Side-chain substitutions in a minibinder against a bacterial AraC-like DNA-binding protein

The target was a bacterial AraC-like DNA-binding protein: MDSLNLNSTAAVPGSSAVPHFSPPDAARVRELASLVARHAPREGICPTSIPRVSAIKLSAPSDELVHALHQPAVCIIAQGAKRVMLRDEVYDYDASRFLVFSTDLPISAQVTHAKSSEPYLCFRLDLDPAEISELVLQAGPPPARRAATQRGLFLSSVSNGMLDAAIRLMHLLDSPEDAAALAPLATRELVYRLLRSEQGERLAQVARADSHANRVMRAVSRLKSNFAEPLKLDELARECCMSTSSLHHHFRAVTAMSPLQYQKQLRLQEARRLLLSEGMEVSKAGYSVGYESASQFSREYSRLFGVPPSKDVSRFEMMAG

The starting minibinder was: SKEKFLKKLKKKYIFVFFGFELSHEARKELFKEFERIVDSGEVNKESIRRFAKMVRYYLKNEK

Backbone model:
């Protein structure tokens, strides 16, 4: 038994040197790419008429990192390649693997392979914890495979069954009279196949109210609602029915960061939105997200985004004019 | 050029185009307004300001 499969998931993300299973059928991958391109009329994430389903197109590699709080989703690349970073962990993937976010995670990302004649194309389905819970009840919980791995971001091999479900979903965009009845069935099949995949237990855990992963998700939700206020770790732990040491341990296991580090990500990403999208003054943006020191705000902003806040603002204004 | 303006707009509103913190329905409405602005050719400070107000509205009313 090769024990490296679970313990080294983050060590060599995106490597295709040793396929785990048969590679996905090239014709299915090409069909999904064609469907994604058809339903992505513009650059970026294009929402579709089917709930939770989006088509993503980028015609050039990213020239800088994109920072986002990524919500729970499964992402299946049909063309091109992408790098996602969670703290120091790097996840490189292409059509041979899919990426799952089982909880909200602050990440940085960049499309690494794309051009106008061959754009990056990705299918995205947002994950619904209620649907996951229902499927676990119906099909039984997936078996515990080894020592629990808790990271809320993971890669897994794409199967032809998953591709078939995604293709059926995308075809329904051309048949809206059928979509209301049939899209939930194809969505449910895709989620079921995720639960039965090699990493399915990680996904099932977020649906179990008594699991550490579910409790960390509750802590994340709390932080998202109150990140501008000072962090009170013992209060957060109590709300999640955990000791402070248990919360700290499992929060890091799921998110790769401490609750305080997570809060800083939320603060800085919201401050950047206020500066760039709403034109808020730099000092006001820092204070509005909970910083008490303009110099600390500027230093931490620069560390995360690579530029000071005032330069970030003037750079964007020059690009707009 | 339209491509240059779209690249700048994408950078400014990256969180809208990557979809975090907004419901699928809110994203659909914002995407429709984005398409309207691009198709009309009125990519300017005023139309971008109106778009930003829509984003703020959905962020406040999605809670």
């Amino acid at each position: 038994m090769d024990s490296l499969n679970l313990n080294s998931t983050a060590a060599v993300p995106g490597s295709s040197a040793v396929p785990h299973f048969s590679p996905p059928d090239a014709a299915r991958v090409r069909e999904l790419a064609s469907l994604v391109a058809r339903h992505a009329p513009r650059e970026g994430i294009c929402p579709t008429s089917i709930p939770r389903v989006s088509a993503i197109k980028l015609s050039a590699p990213s020239d800088e990192l994109v920072h986002a709080l990524h919500q729970p989703a499964v992402c299946i690349i049909a063309q091109g390649a992408k790098r996602v970073m969670l703290r120091d962990e790097v996840y490189d993937y292409d059509a041979s693997r899919f990426l799952v976010f089982s909880t909200d995670l602050p990440i940085s990302a960049q499309v690494t392979h794309a051009k106008s004649s061959e754009p990056y194309l990705c299918f995205r389905l947002d994950l619904d914890p209620a649907e996951i819970s229902e499927l676990v009840l119906q099909a039984g919980p997936p078996p515990a495979r080894r020592a629990a791995t808790q990271r809320g971001l993971f890669l897994s091999s794409v199967s032809n069954g998953m591709l078939d479900a995604a293709i059926r979903l995308m075809h329904l965009l051309d048949s809206p009279e059928d979509a209301a009845a049939l899209a939930p069935l194809a969505t449910r099949e895709l989620v079921y196949r995720l639960l039965r995949s090699e990493q399915g237990e990680r996904l099932a855990q977020v649906a179990r109210a008594d699991s550490h992963a579910n409790r960390v998700m509750r802590a994340v939700s709390r932080l998202k609602s109150n990140f501008a206020e000072p962090l009170k770790l013992d209060e957060l732990a109590r709300e999640c029915c955990m000791s402070t040491s248990s919360l700290h341990h499992h929060f890091r296991a799921v998110t790769a960061m401490s609750p305080l580090q997570y809060q800083k990500q939320l603060r800085l990403q919201e401050a950047r939105r206020l500066l760039l999208s709403e034109g808020m003054e730099v000092s006001k943006a820092g204070y509005s997200v909970g910083y008490e020191s303009a110099s600390q705000f500027s230093r931490e902003y620069s560390r995360l985004f690579g530029v000071p806040p005032s330069k970030d603002v003037s750079r964007f204004e020059m690009m707009a004019g | 050029s339209k491509e240059k303006f779209l690249k700048k707009l994408k950078k400014k509103y990256i969180f809208v185009f990557f979809g975090f913190e907004l419901s699928h329905e809110a994203r659909k409405e914002l995407f429709k307004e984005f398409e309207r602005i691009v198709d009309s050719g009125e990519v300017n400070k005023e139309s971008i300001r109106r778009f930003a107000k829509m984003v703020r509205y959905y962020l406040k009313n999605e809670k």

All structures and binding outcomes here were predicted by computer, not measured.

1. With G19N + K63R swapped in, the binder was predicted to bind more strongly, and it became the template, the design on which the next round was built. Gly19 in its first helix had only grazed the target, whereas Asn19 lay against target Val66 and hydrogen-bonded to Arg272 and the His67 backbone. The binder's terminal Arg63 made little contact. Asn19 seemed the likelier contributor, but the substitutions came together and the binder also shifted on the target.

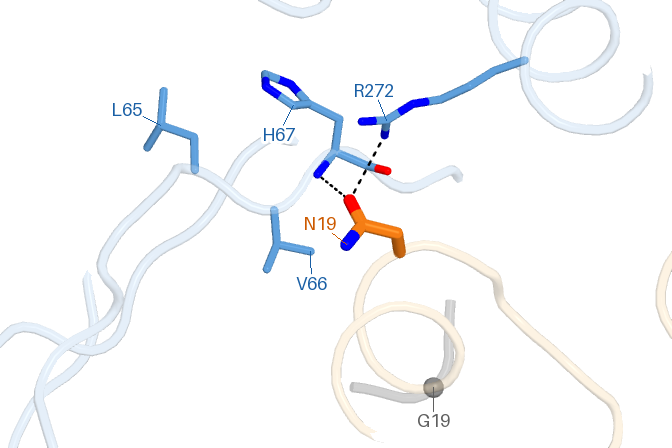
G19N near target Val66, His67 and Arg272, with the old binder overlaid on the new pose, the old residue gray, the new orange and the target's blue. Throughout, dashed lines are the polar contacts of just the one model drawn; the text counts only contacts that most of the models share.

2. Under L22M + K28Q + E35Y + R56M, predicted affinity fell sharply, and the template was kept. Its Lys28 had rested on target Pro47, its Glu35 had paired with target Arg42, and its Arg56 had met target Ser277, while its Leu22 was marginal. The variant could not be placed reliably, so the cause remained open.

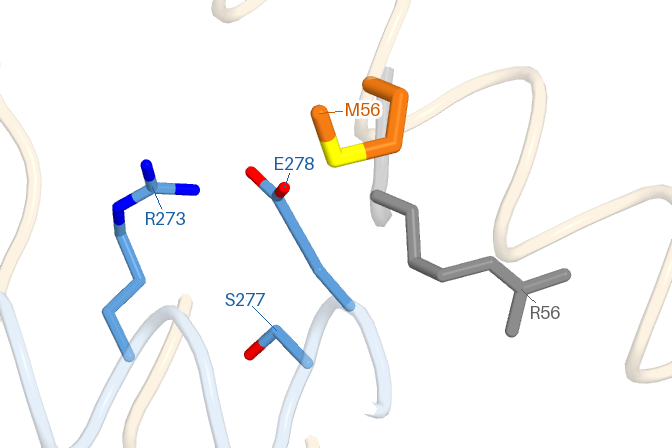
R56M beside target Arg273, Ser277 and Glu278.

3. Against the template, F18P + R27Q likely lost on predicted binding and was dropped. Binder Phe18 had covered a nonpolar target patch including Ile45, Ile56, Leu58 and Val66, and binder Arg27 had formed a salt bridge with target Asp126. No dependable complex emerged. Proline may have distorted the first helix, and neutral glutamine could not have preserved the ion pair.

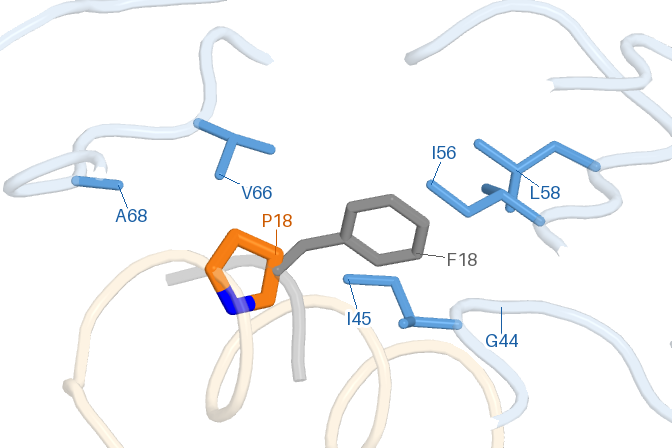
F18P among target Ile45, Ile56, Leu58 and Val66.

4. The variant F18E + R56K gave a large gain in predicted affinity and became the template. Binder Glu18 kept only target Val66 from the patch the ring had covered. In the third helix, Lys56 still touched target Ser277 and added a salt bridge to Glu317. Elsewhere, binder Val16 reached target Phe316, and binder Glu21 bonded to the target's Gln71 backbone. The ring at position 18 was evidently dispensable, although neither substitution could be credited alone.

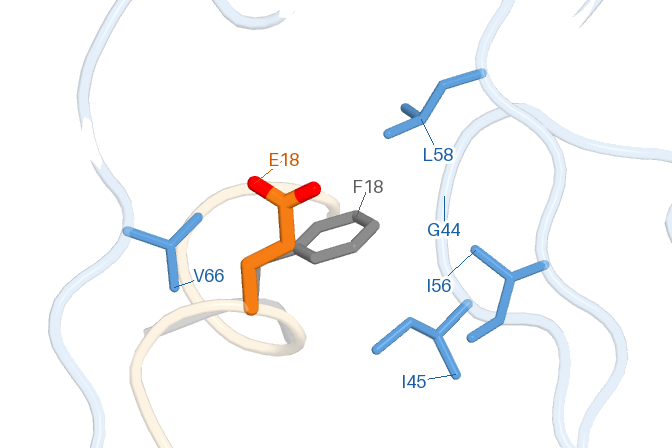
F18E with target Gly44, Ile45, Ile56, Leu58 and Val66.

5. Swapping in E21D left a weaker predicted binder, and the template stood. From the loop after the binder's first helix, Glu21 had formed a salt bridge with target Arg124 and hydrogen-bonded to the Gln71 backbone. Binder Asp21 still bonded to target Gln71, but lost the bridge and lay near the like charge of target Asp104. As the charge was unchanged, side-chain reach probably made the difference.

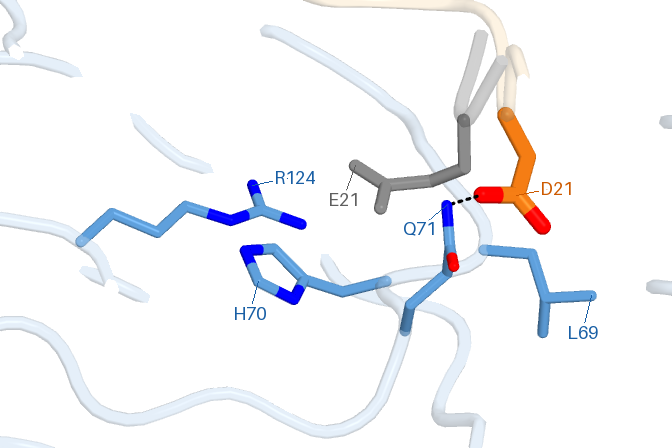
E21D beside target Leu69, His70, Gln71 and Arg124.

6. Under R27K + L59V, computed affinity dropped steeply, and both were discarded. Binder Lys27 lost arginine's salt bridge to target Asp126 yet stayed near the positive Arg124, which suggested repulsion without compensation. The smaller Val59 of the binder gave up target Ser277 and a backbone hydrogen bond to Arg273. The binder also moved, and its Lys12 left the target's C-terminal helix. Either substitution could have been responsible.

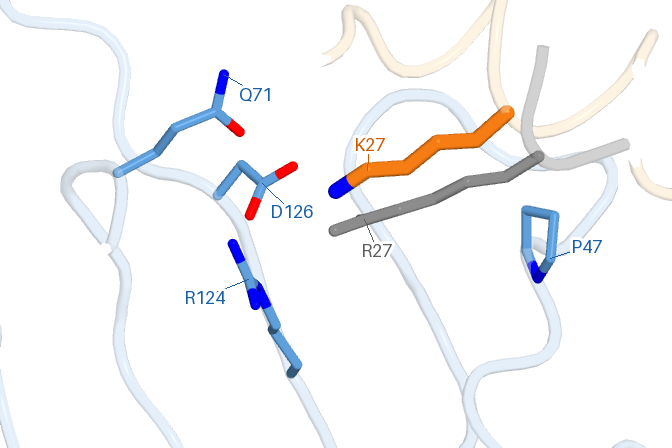
R27K with target Pro47, Gln71, Arg124 and Asp126.

7. Compared with the template, H24N + F31L likely lost heavily on predicted binding and was set aside. In the binder's second helix, His24 had nestled against target Pro47, Pro51 and Arg52 and bonded to the Thr48 backbone. Binder Phe31 had covered target Pro41, Arg42, Cys46 and Pro47. Smaller side chains plausibly filled this proline-rich surface less well than rings, but there was no trustworthy structure to confirm it.

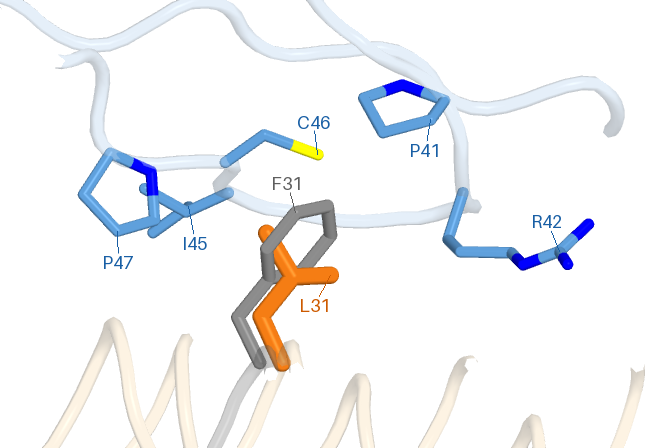
F31L against target Pro41, Arg42, Cys46 and Pro47.

8. The variant Y13K + H24Y + F34Y + K56P showed a large loss of predicted affinity and was not retained. In the template, Tyr13 had bonded to the target's Ile45 backbone, His24 had met target Pro47, and Phe34 had leaned on target Arg42. Proline at binder position 56 removed the charge that paired with target Glu317 and may have broken the third helix. With the variant's placement uncertain, blame could not be assigned.

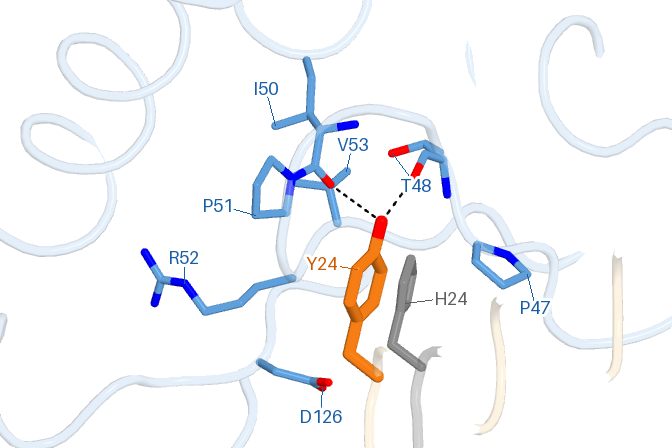
H24Y near target Pro47, Thr48, Pro51 and Arg52.

9. Introducing K12L produced a stronger predicted binder, which became the template. Binder Leu12 retained contact with target Phe316 and Met319, while giving up Ala320 and lysine's hydrogen bond to the Phe316 backbone. A nonpolar side chain probably suited these hydrophobic neighbours better than a charged one. Binder Ala52 also reached target Ala320, and binder Glu35 regained its salt bridge with target Arg42.

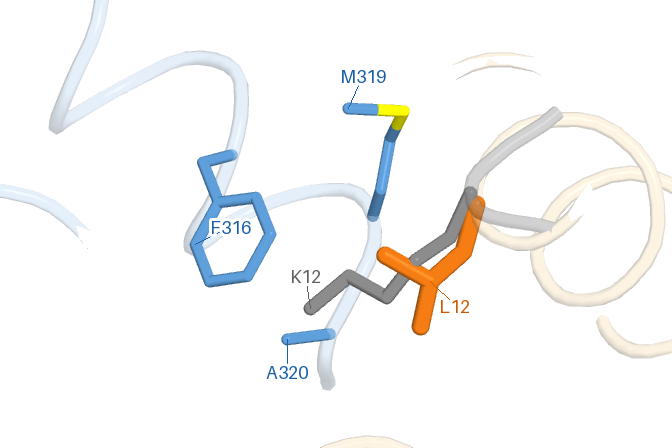
K12L beside target Phe316, Met319 and Ala320.

10. Under H24F + E35Q + V38I + E62D, modelled affinity rose, and all four entered the template. Binder Phe24 traded histidine's hydrogen bond for added contact with target Val53. At target Arg42, binder Gln35 surrendered the salt bridge while the larger Ile38 made closer contact. The backbone of binder Asp62 bonded to target Arg273. Better packing may have outweighed the lost polar contacts, though no substitution was tested separately.

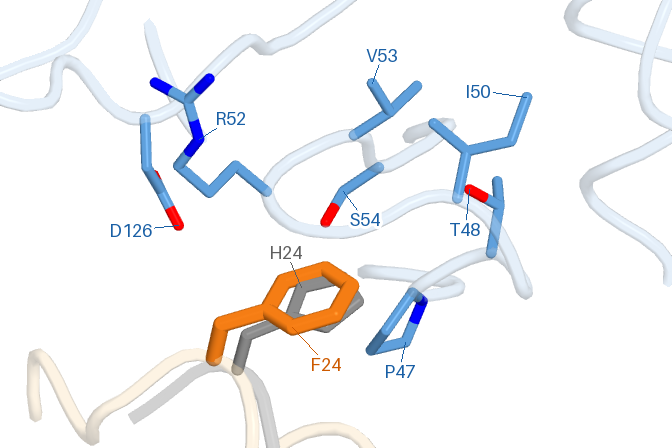
H24F among target Pro47, Thr48, Arg52 and Val53.

11. Against the template, F15D + F20M likely lost by a wide margin in predicted binding and was rejected. Binder Phe15 had lain on target Leu276, Phe316 and Met319, whereas the aspartate paired with Arg272 instead. Binder Phe20 had spanned target Arg272, Arg273 and Leu276, but methionine kept only Arg273. The binder shifted, and the new salt bridge apparently could not repay the lost aromatic packing.

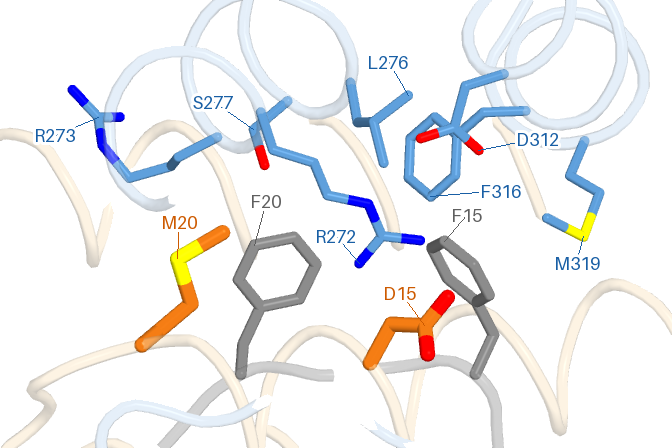
F15D + F20M with target Arg272, Arg273, Leu276, Phe316 and Met319.

12. The variant I14N + F34W + A52D + K56V brought a large predicted loss of affinity, leaving the template unchanged. Binder Ile14 and Phe34 had touched target Glu43 and Arg42, respectively. In the third helix, Asp52 put a charge where alanine had met target Ala320, and Val56 could not pair with target Glu317. Both were plausible liabilities, but the variant yielded no reliable arrangement to inspect.

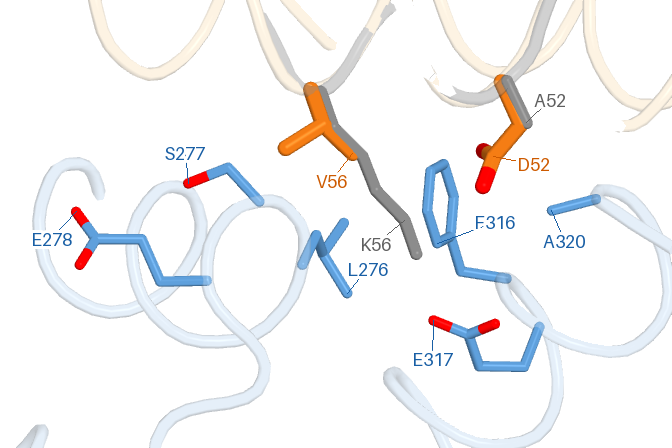
A52D + K56V, overlaid on the earlier design's pose, near target Ser277, Phe316, Glu317 and Ala320.

13. With K11M swapped in, the binder was expected to bind much like the template, which was kept. Both side chains rested on target Met319, suggesting that this contact needed only an aliphatic stretch and was indifferent to charge.

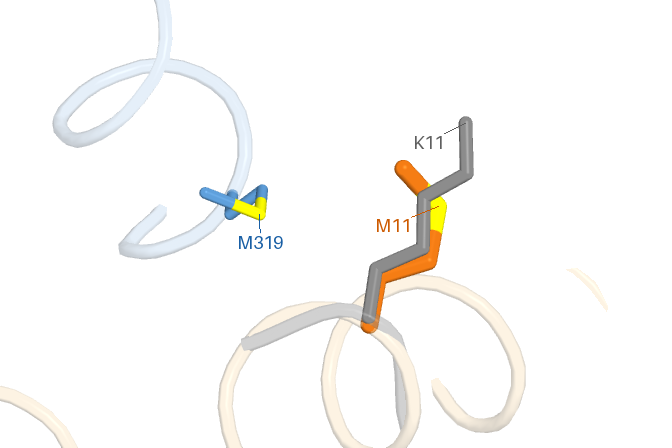
K11M beside target Met319.

14. Under F17L + F24Y, predicted affinity held about steady, and the template again remained. Binder Leu17 kept target Ile45 but lost Gly44 and Ile56. Binder Tyr24 added hydrogen bonds to the target backbone at Thr48, Ile50 and Val53. The effects may have cancelled, or both may have been small. Tyrosine's fit here suggested that H24Y alone had not caused the loss in round 8.

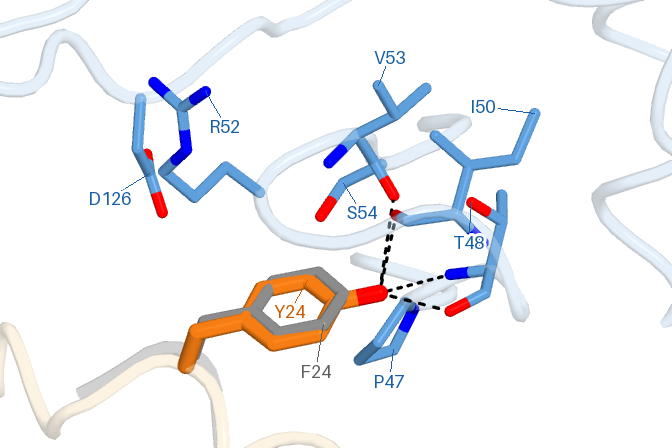
F24Y near target Pro47, Thr48, Ile50 and Val53.

The best design overall came from round 10 and was predicted to bind far more strongly than the starting binder. It carried K12L + F18E + G19N + H24F + E35Q + V38I + R56K + E62D + K63R.

Its sequence was: SKEKFLKKLKKLYIFVFENFELSFEARKELFKEFQRIIDSGEVNKESIRRFAKMVKYYLKNDR

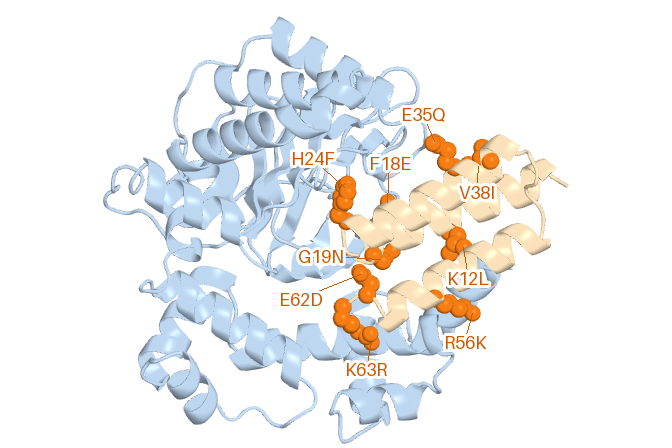
The whole final complex, with the target pale blue, the binder pale orange and side chains that differ from the start as orange spheres.

Taken together, the predictions favored nonpolar packing on two target surfaces. Binder Leu12, Phe15 and Phe20 covered the helical face bearing target Leu276, Phe316 and Met319, while aromatic rings at binder positions 24 and 31 flanked target Pro47. The preferred polar partners were binder Asn19 for target Arg272, Glu21 for target Arg124, Arg27 for target Asp126 and Lys56 for target Glu317. Binder position 11 accepted lysine or methionine, and position 18 needed no ring.

The predictions disfavored a shorter acid at binder position 21. On the less direct evidence of combined substitutions, they also argued against proline in the helices, lysine at 27, an acid at 52, loss of the positive charge at 56, and removal of the rings at 15, 20, 24 and 31.